The target is a metal-dependent transcriptional regulator from Halobacteriaceae, and the sequence used may be one domain of it: MDAHHYLRAVYRLTDDPEERVGTGALADAVERSPAATTGAVQRLEARGLLDYEPYQGVRLTADGRERAAALHEEYETLRRFLDGVLHIDDPDEEAAALLGVVSADVLQRLDETVIPPPDDSPERPPGQRD
The starting binder is a 71-residue minibinder: SRAEDRALLRRLDDEFDKMRWMRRQEADDDDDDDDDPEARARRKRRKRARMRRLVRIHGRLKRYLRRALLQ

Here is the predicted structure of the unmutated complex.
């Protein structure tokens, strides 16, 4: 849960994959204390998802960026459903809260049943079972 | 298939149950870090309100998928 929140936050805070995000800006974005944020960053660095340089900040590794991009797509699927189908008051906040909770299988089914894909949808793998 | 759709709905229930349990544990840890009693009370109210919203969203999502998949 916390990993998903931090990875997506780094992904959102910069368009440049080489640019580092300060741990202060990250702490503000995830609404956690600086101590909690530094601890989470160090754990994610140990997992190979972040590259942390004290005093210079944090960036996503290649693996971290792949993971964060996938999380962003999952977030957008949830947000579209919460906003366009359920019409809840704060779909951005609630989609962030559900990220990492609702599995990819459930999200795929939402896209197939109630949320039409964009015109240039990513292809599903061939051989998906009948 | 109806069996696969029922399994999906059960998975959704399990995912939300796990999330509620994990969020309860996480928030308890955060509550111990603040010496200000009113700040602790505000965080508890926000945590409870957020949990109630998530329970409502779970019910609406399950109901919607049940109708869409098992009709």
């Amino acid at each position: 849960m916390d990993a998903h929140h931090y990875l997506r936050a780094v992904y959102r805070l910069t368009d440049d994959p080489e640019e580092r995000v300060g741990t202060g800006a990250l702490a503000d974005a995830v609404e956690r204390s600086p101590a909690a944020t530094t601890g989470a960053v160090q754990r994610l660095e140990a997992r190979g998802l972040l590259d942390y340089e004290p005093y210079q900040g944090v960036r996503l590794t290649a693996d971290g960026r792949e993971r964060a991009a996938a999380l962003h797509e999952e977030y957008e699927t949830l947000r579209r459903f919460l906003d366009g189908v359920l019409h809840i008051d704060d779909p951005d906040e609630e989609a962030a809260a559900l990220l990492g909770v609702v599995s990819a299988d459930v999200l795929q089914r939402l896209d197939e049943t109630v949320i039409p894909p964009p015109d240039d949808s990513p292809e599903r793998p061939p051989g998906q079972r009948d | 298939s109806r069996a696969e759709d029922r399994a999906l709905l059960r998975r959704l229930d399990d995912e939300f149950d796990k999330m509620r349990w994990m969020r309860r544990q996480e928030a308890d840890d955060d509550d111990d870090d603040d010496d200000d009693p009113e700040a602790r009370a505000r965080r508890k109210r926000r945590k409870r309100a957020r949990m109630r919203r998530l329970v409502r969203i779970h019910g609406r999502l399950k109901r919607y998928l049940r109708r869409a998949l098992l009709q």
Every structure and binding effect described here is computed, not measured, and may be mistaken.

The first round made a single substitution, E15T, in the binder's first helix. Glu15 lay against the target's Val101, Val102 and Ser103, and hydrogen-bonded to both the backbone and the side chain of Ser103. Predicted binding was reduced, so the starting binder remained the working design. The model gave no dependable placement for Thr15. A likely reason is that threonine is shorter and uncharged, and so a poorer match for the polar contacts that glutamate made.

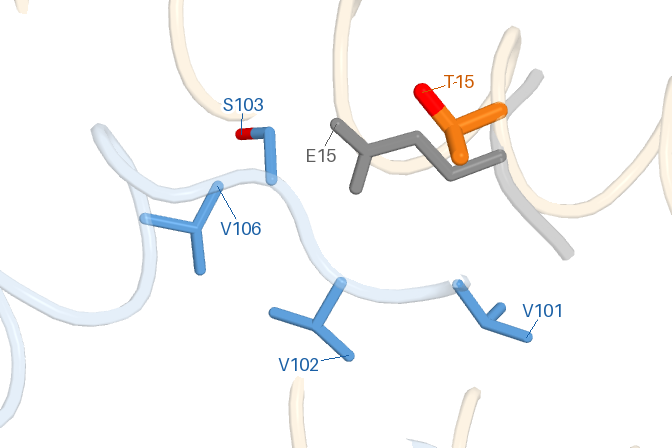
E15T, with the old side chain in gray, the new one in orange and the target's Val101, Val102, Ser103 and Val106 in blue. The close-ups each come from a single predicted structure, whose polar contacts are dashed; some don't hold up in repeat predictions, and the text doesn't count them.

The next round paired E15V with L61R. Glu15 had the contacts just described, while Leu61, in the second helix, nestled against the target's Phe81 and Leu110. The pair scored far below the working design and was dropped. Neither new side chain could be placed reliably. Valine cannot hydrogen-bond through its side chain, and arginine brings charge to a greasy patch; either could have done the harm, and the pair does not separate them.

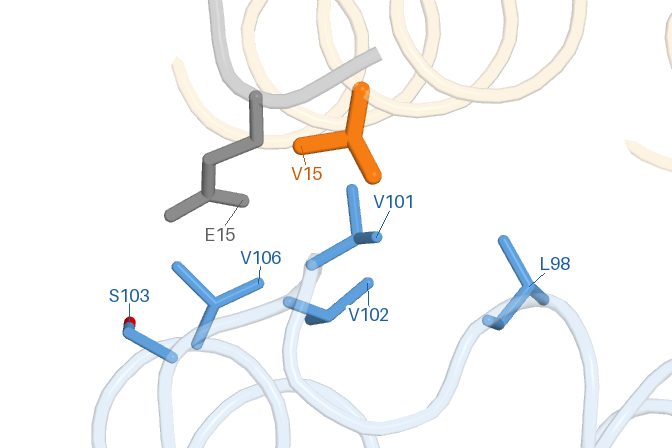
E15V, shown with the target's Leu98, Val101, Val102, Ser103 and Val106.

E26V came next. Glu26, further along the first helix, formed a salt bridge with the target's Arg32. Predicted binding was essentially unchanged, and the working design stayed as it was. Val26 had no lasting contact with the target, so the salt bridge was lost without a visible penalty. Perhaps that charge pair contributed little to begin with.

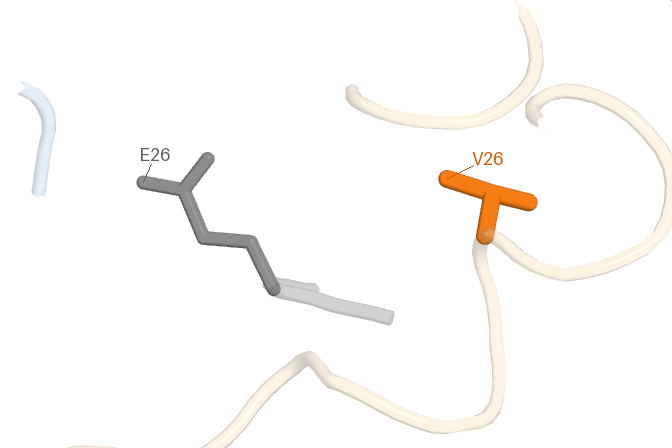
E26V, with the old binder laid onto the new pose; no target residue is close enough to be drawn.

Round four combined L8I and R53N. Leu8, in the first helix, touched the target's Asp105, Val106 and Arg109; Arg53, in the second, formed salt bridges with Glu93 and Glu94 and also lay against Glu94. The calculation scored the pair level with the working design, which was kept. Ile8 held on to Asp105 and Arg109 but not Val106, and Asn53 replaced the salt bridges with a hydrogen bond to Glu94. That remaining polar contact may have softened the loss of charge.

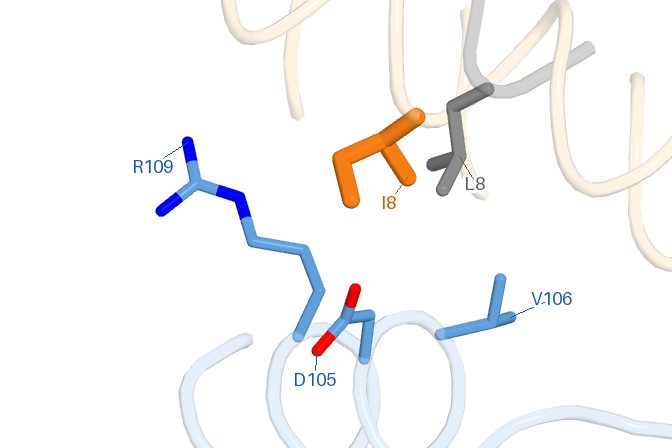
L8I, shown with the target's Asp105, Val106 and Arg109.

Position 26 was then revisited with E26I, again replacing the glutamate that paired with the target's Arg32. This substitution is predicted to boost binding, and it became part of the working design. Ile26 itself made no stable contact with the target. Elsewhere, the binder's Arg11 now rested on Val106 and its Ile57 on Ile88, while Phe16 lost its contact with Leu98. These shifts do not clearly explain why isoleucine scored above valine here.

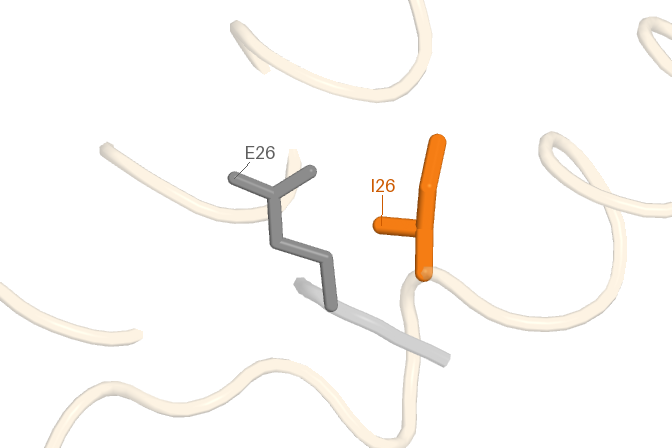
E26I, with the old binder laid onto the new pose; no target residue is close enough to be drawn.

The following round joined R11S to R50H. Arg11, in the first helix, formed a salt bridge with the target's Asp105 and leaned on Val106; Arg50, in the second, only grazed Ala97. Together they were favored by the calculation and were carried forward. Ser11 made just light contact with Ser103 and Val106, but His50 gained a hydrogen bond to Glu94. That new polar contact may have helped, though the two substitutions were never tested apart.

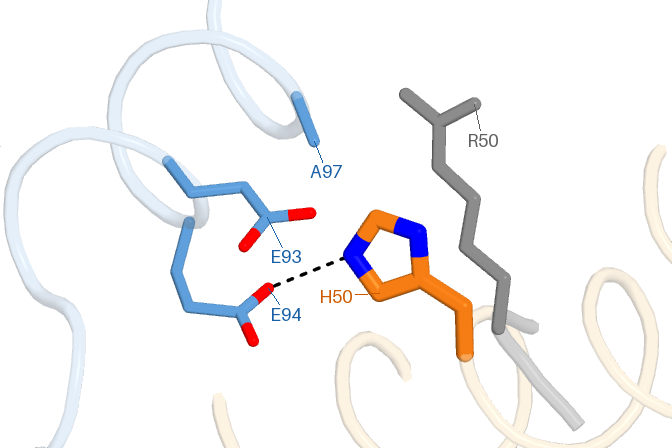
R50H, shown with the target's Glu93, Glu94 and Ala97.

D5K and L12E were tried together, both in the first helix. Asp5 formed a salt bridge with the target's Arg109, and Leu12 sat on Val106. Predicted binding fell, and the working design did not change. Glu12 did touch Val102 and Val106 and hydrogen-bonded to the backbone of Ser103, but Lys5 kept only a faint contact with Arg109, and the whole pose moved. Placing lysine's positive charge near an arginine probably cost something, although the share owed to each substitution is unknown.

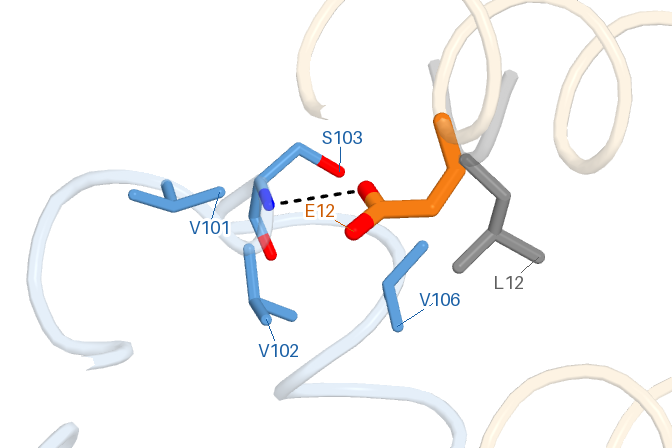
L12E, shown with the target's Val101, Val102, Ser103 and Val106.

Next came L54I alone, in the second helix, where Leu54 packed against the target's Glu94, Ala97 and Leu98. It scored far below the working design and was set aside. Ile54 still reached Ala97 and Leu98 but no longer Glu94, and the binder's His50 lost its hydrogen bond to Glu94. Isoleucine is as greasy as leucine but differently branched, so shape may matter here; the lost contacts alone seem small for so large a drop.

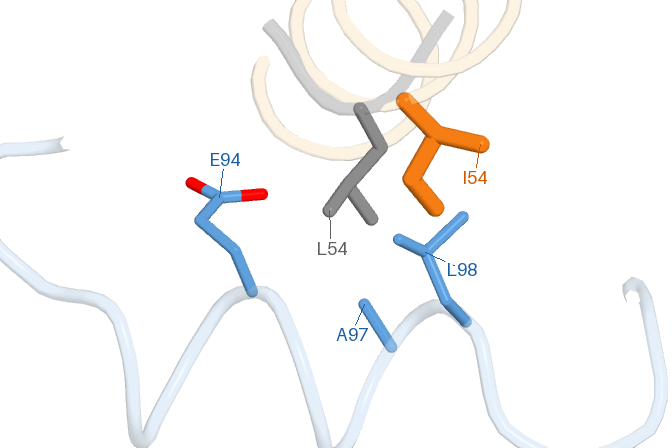
L54I, shown with the target's Glu94, Ala97 and Leu98.

L8V returned to the first helix, where Leu8 touched the target's Asp105, Val106 and Arg109. Predicted binding was improved, and the substitution joined the working design. Val8 kept Val106 and Arg109 and gave up Asp105. Around it, the binder's Glu4 formed a salt bridge with Arg109 and Ser11 a hydrogen bond to Asp105, though Glu15 now sat near that like-charged aspartate. The smaller side chain may have let these polar contacts form.

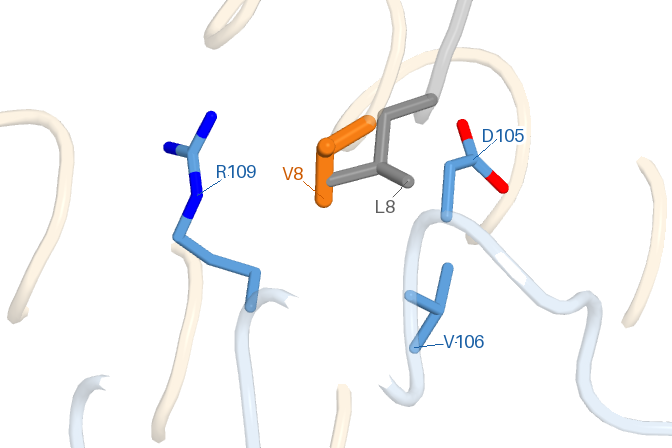
L8V, shown with the target's Asp105, Val106 and Arg109.

E4R was paired with L12P. Glu4 held its recent salt bridge with the target's Arg109, and Leu12 rested on Val106. The pair was strongly disfavored by the calculation, leaving the working design in place. Neither new residue had a trustworthy position. Proline commonly disrupts a helix, and arginine at position 4 would face a like charge, so both are plausible culprits.

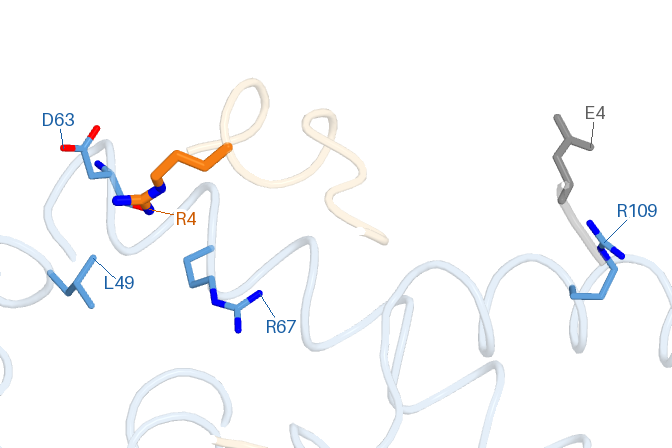
E4R, with the variant laid onto the earlier design's pose and the target's Leu49, Asp63, Arg67 and Arg109 shown.

Another pair, E4K with L65Q, again replaced the glutamate bridging to the target's Arg109, along with Leu65, a second-helix residue that packed on Leu110. It scored below the working design and was not kept. The pose shifted: Lys4 came only lightly near Thr113, Gln65 had no lasting contact, and the binder's Asp5 lost its own salt bridge with Arg109. Swapping a negative charge for a positive one beside Arg109 is a reasonable suspect, but the polar glutamine may share the blame.

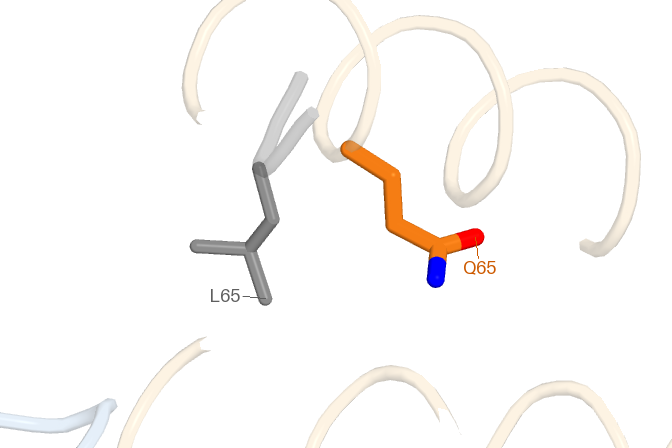
L65Q, with the old binder laid onto the new pose; no target residue is close enough to be drawn.

E4I and R53I then removed a charge from each helix. Glu4 paired with the target's Arg109, and Arg53 with Glu94. Predicted binding was sharply reduced, and the earlier working design was retained. The model settled on no clear position for either isoleucine. Neither can form a salt bridge, which may account for the loss, though not for how it divides between them.

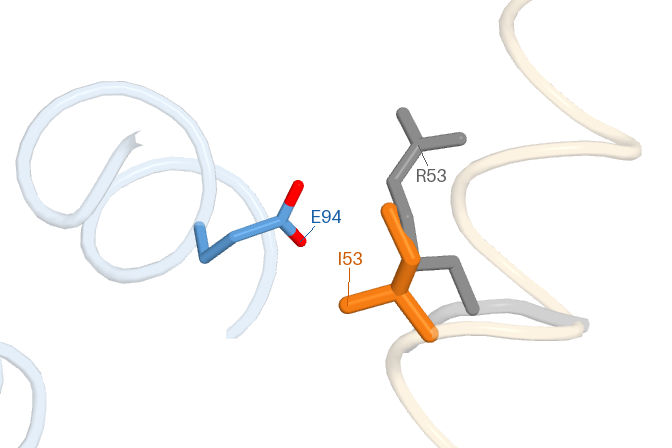
R53I, shown with the target's Glu94.

L61V was tested alone at the second-helix position where Leu61 packed on the target's Phe81 and Leu110. The score barely moved, and the working design stood. Val61 kept both contacts, which fits a position that mainly needs a greasy side chain. Elsewhere, Glu4 lost its salt bridge with Arg109, while Glu15 lost its contact with Ser103 and moved away from the like-charged Asp105.

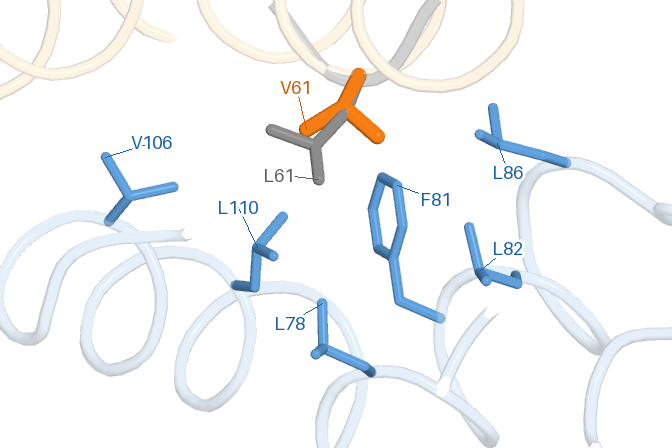
L61V, shown with the target's Leu78, Phe81, Leu82, Leu86, Val106 and Leu110.

Y64D and L65A changed two neighbors in the second helix. Tyr64 lay against the target's Phe81 and Val85, and Leu65 against Leu110. Binding was predicted to be far weaker, so neither was adopted. The modelled positions of both new residues were unreliable. Aspartate puts a charge beside greasy residues and alanine offers much less surface, either of which could hurt.

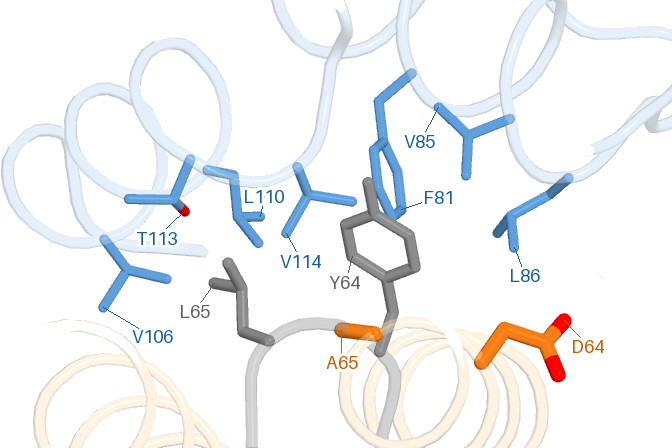
Y64D and L65A, shown with the target's Phe81, Val85, Leu86, Val106, Leu110, Thr113 and Val114.

L12W and M19Y put larger aromatic residues into the first helix. Leu12 sat on the target's Val106, and Met19 on Leu98 and Val101. The pair ranked far below the working design, which was left alone. Neither aromatic ring was placed with any certainty. Their bulk may simply not have fitted, but which one mattered more cannot be told.

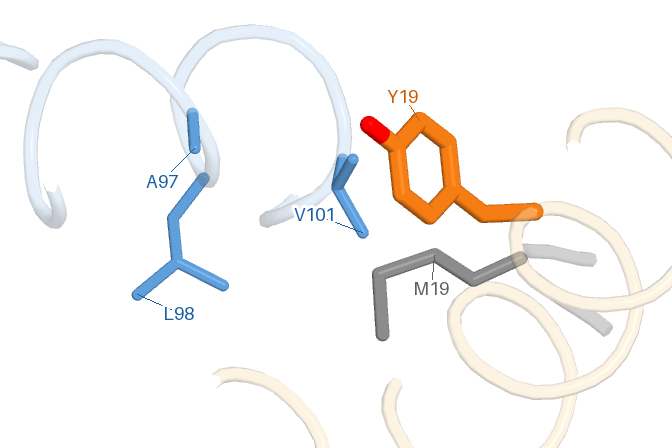
M19Y, shown with the target's Ala97, Leu98 and Val101.

Y64T and L69I altered the second helix. Tyr64 touched the target's Phe81 and Val85, while Leu69 packed on Arg109. Together they are predicted to boost binding, and both entered the working design. Thr64 kept Phe81 and exchanged Val85 for Val114; Ile69 stayed on Arg109. The binder's Glu4 lost its salt bridge with Arg109. A smaller residue at 64 may suit this surface, but the contacts do not plainly explain the gain, and the two were not separated.

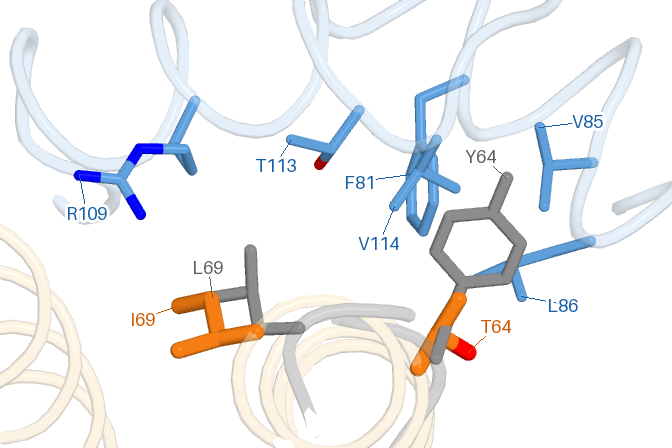
Y64T and L69I, shown with the target's Phe81, Val85, Leu86, Arg109, Thr113 and Val114.

D5E and L61I were both conservative in character. Asp5 formed a salt bridge with the target's Arg109, and Leu61 packed on Phe81 and Leu110. The calculation disfavored the pair, and the working design was unchanged. Ile61 kept both contacts, whereas Glu5 only brushed Arg109; the binder's Val8 also lost Val106 and its Ile69 lost Arg109. Glutamate has the same charge but is longer, which may have upset the pairing.

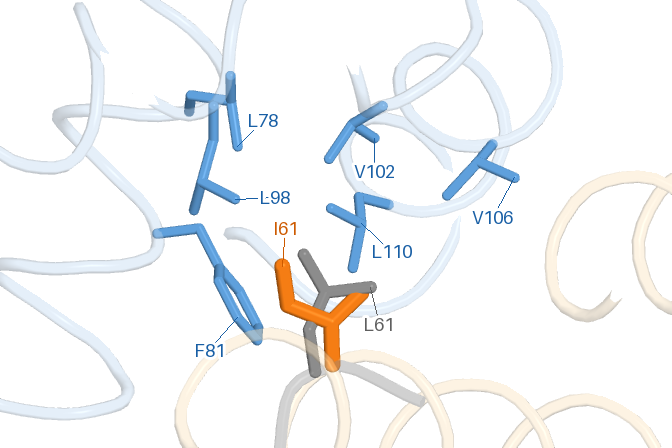
L61I, shown with the target's Leu78, Phe81, Leu98, Val102, Val106 and Leu110.

E15I was combined with R60N. Glu15 still touched the target's Val101 and Val102 and hydrogen-bonded to Ser103, despite the nearby Asp105; Arg60, in the second helix, packed on Leu86 and hydrogen-bonded to its backbone. The pair scored far below the working design and was rejected. The model could not position either replacement firmly. Isoleucine lacks glutamate's polar group, and asparagine is shorter than arginine, so both may have given up useful contacts.

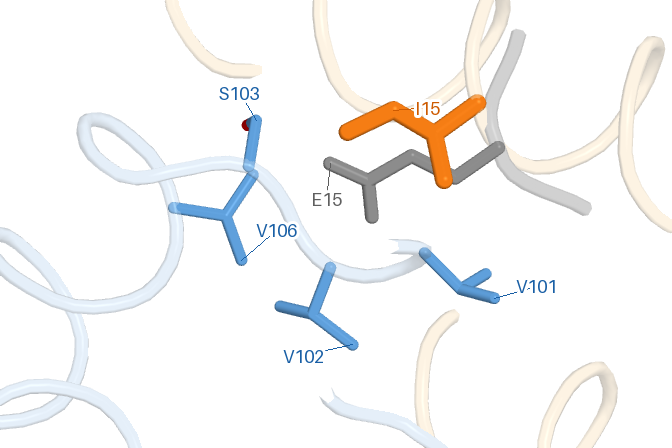
E15I, with the variant laid onto the earlier design's pose and the target's Val101, Val102, Ser103 and Val106 shown.

The best design overall was therefore the one reached with Y64T/L69I, which also carries L8V, R11S, E26I and R50H. It is predicted to bind far better than the starting binder: SRAEDRAVLRSLDDEFDKMRWMRRQIADDDDDDDDDPEARARRKRRKRAHMRRLVRIHGRLKRTLRRAILQ

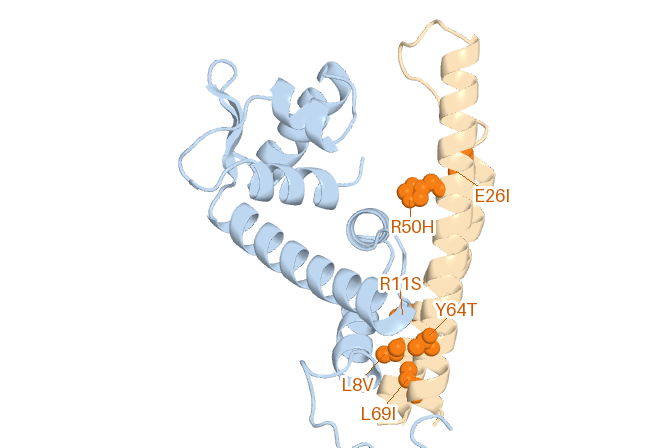
The whole final complex, with the target in pale blue, the binder in pale orange and the side chains that differ from the start as orange spheres.

Taken together, the predictions favor a binder that lays two helices on this target, greasy where the target is greasy and charged where it is charged. In the first helix, position 15 has the steadiest support: glutamate suits Ser103 and its neighbors, since threonine alone scored lower and valine and isoleucine fell far lower in pairs. Aspartate at 5 appears to suit Arg109, although lysine and glutamate were tried there only alongside other changes. Valine is favored at 8, beside Val106 and Arg109. At 12, leucine is the safer choice, as glutamate, proline and tryptophan all appeared in losing pairs.

In the second helix, leucine at 54 is strongly favored over isoleucine against Ala97 and Leu98. Position 61 needs a greasy side chain for Phe81 and Leu110, and valine serves about as well as leucine. Leucine at 65 and arginine at 60 look worth keeping, on paired evidence only. A polar or positive residue at 53 suits Glu94: asparagine was tolerated in one pair, while isoleucine was in a pair that fared far worse. Histidine at 50 may add to this, and threonine at 64 appears to suit Phe81 and Val114, but each gained only with a partner.

What the predictions advise against is positive charge near Arg109, charge against the Phe81 and Leu110 patch, and proline or bulky aromatics within the first helix, though most of these warnings come from paired substitutions. Nor does every salt bridge deserve protection: the one from Glu26 to Arg32 was lost without penalty, and the one from Glu4 to Arg109 disappeared in the best design.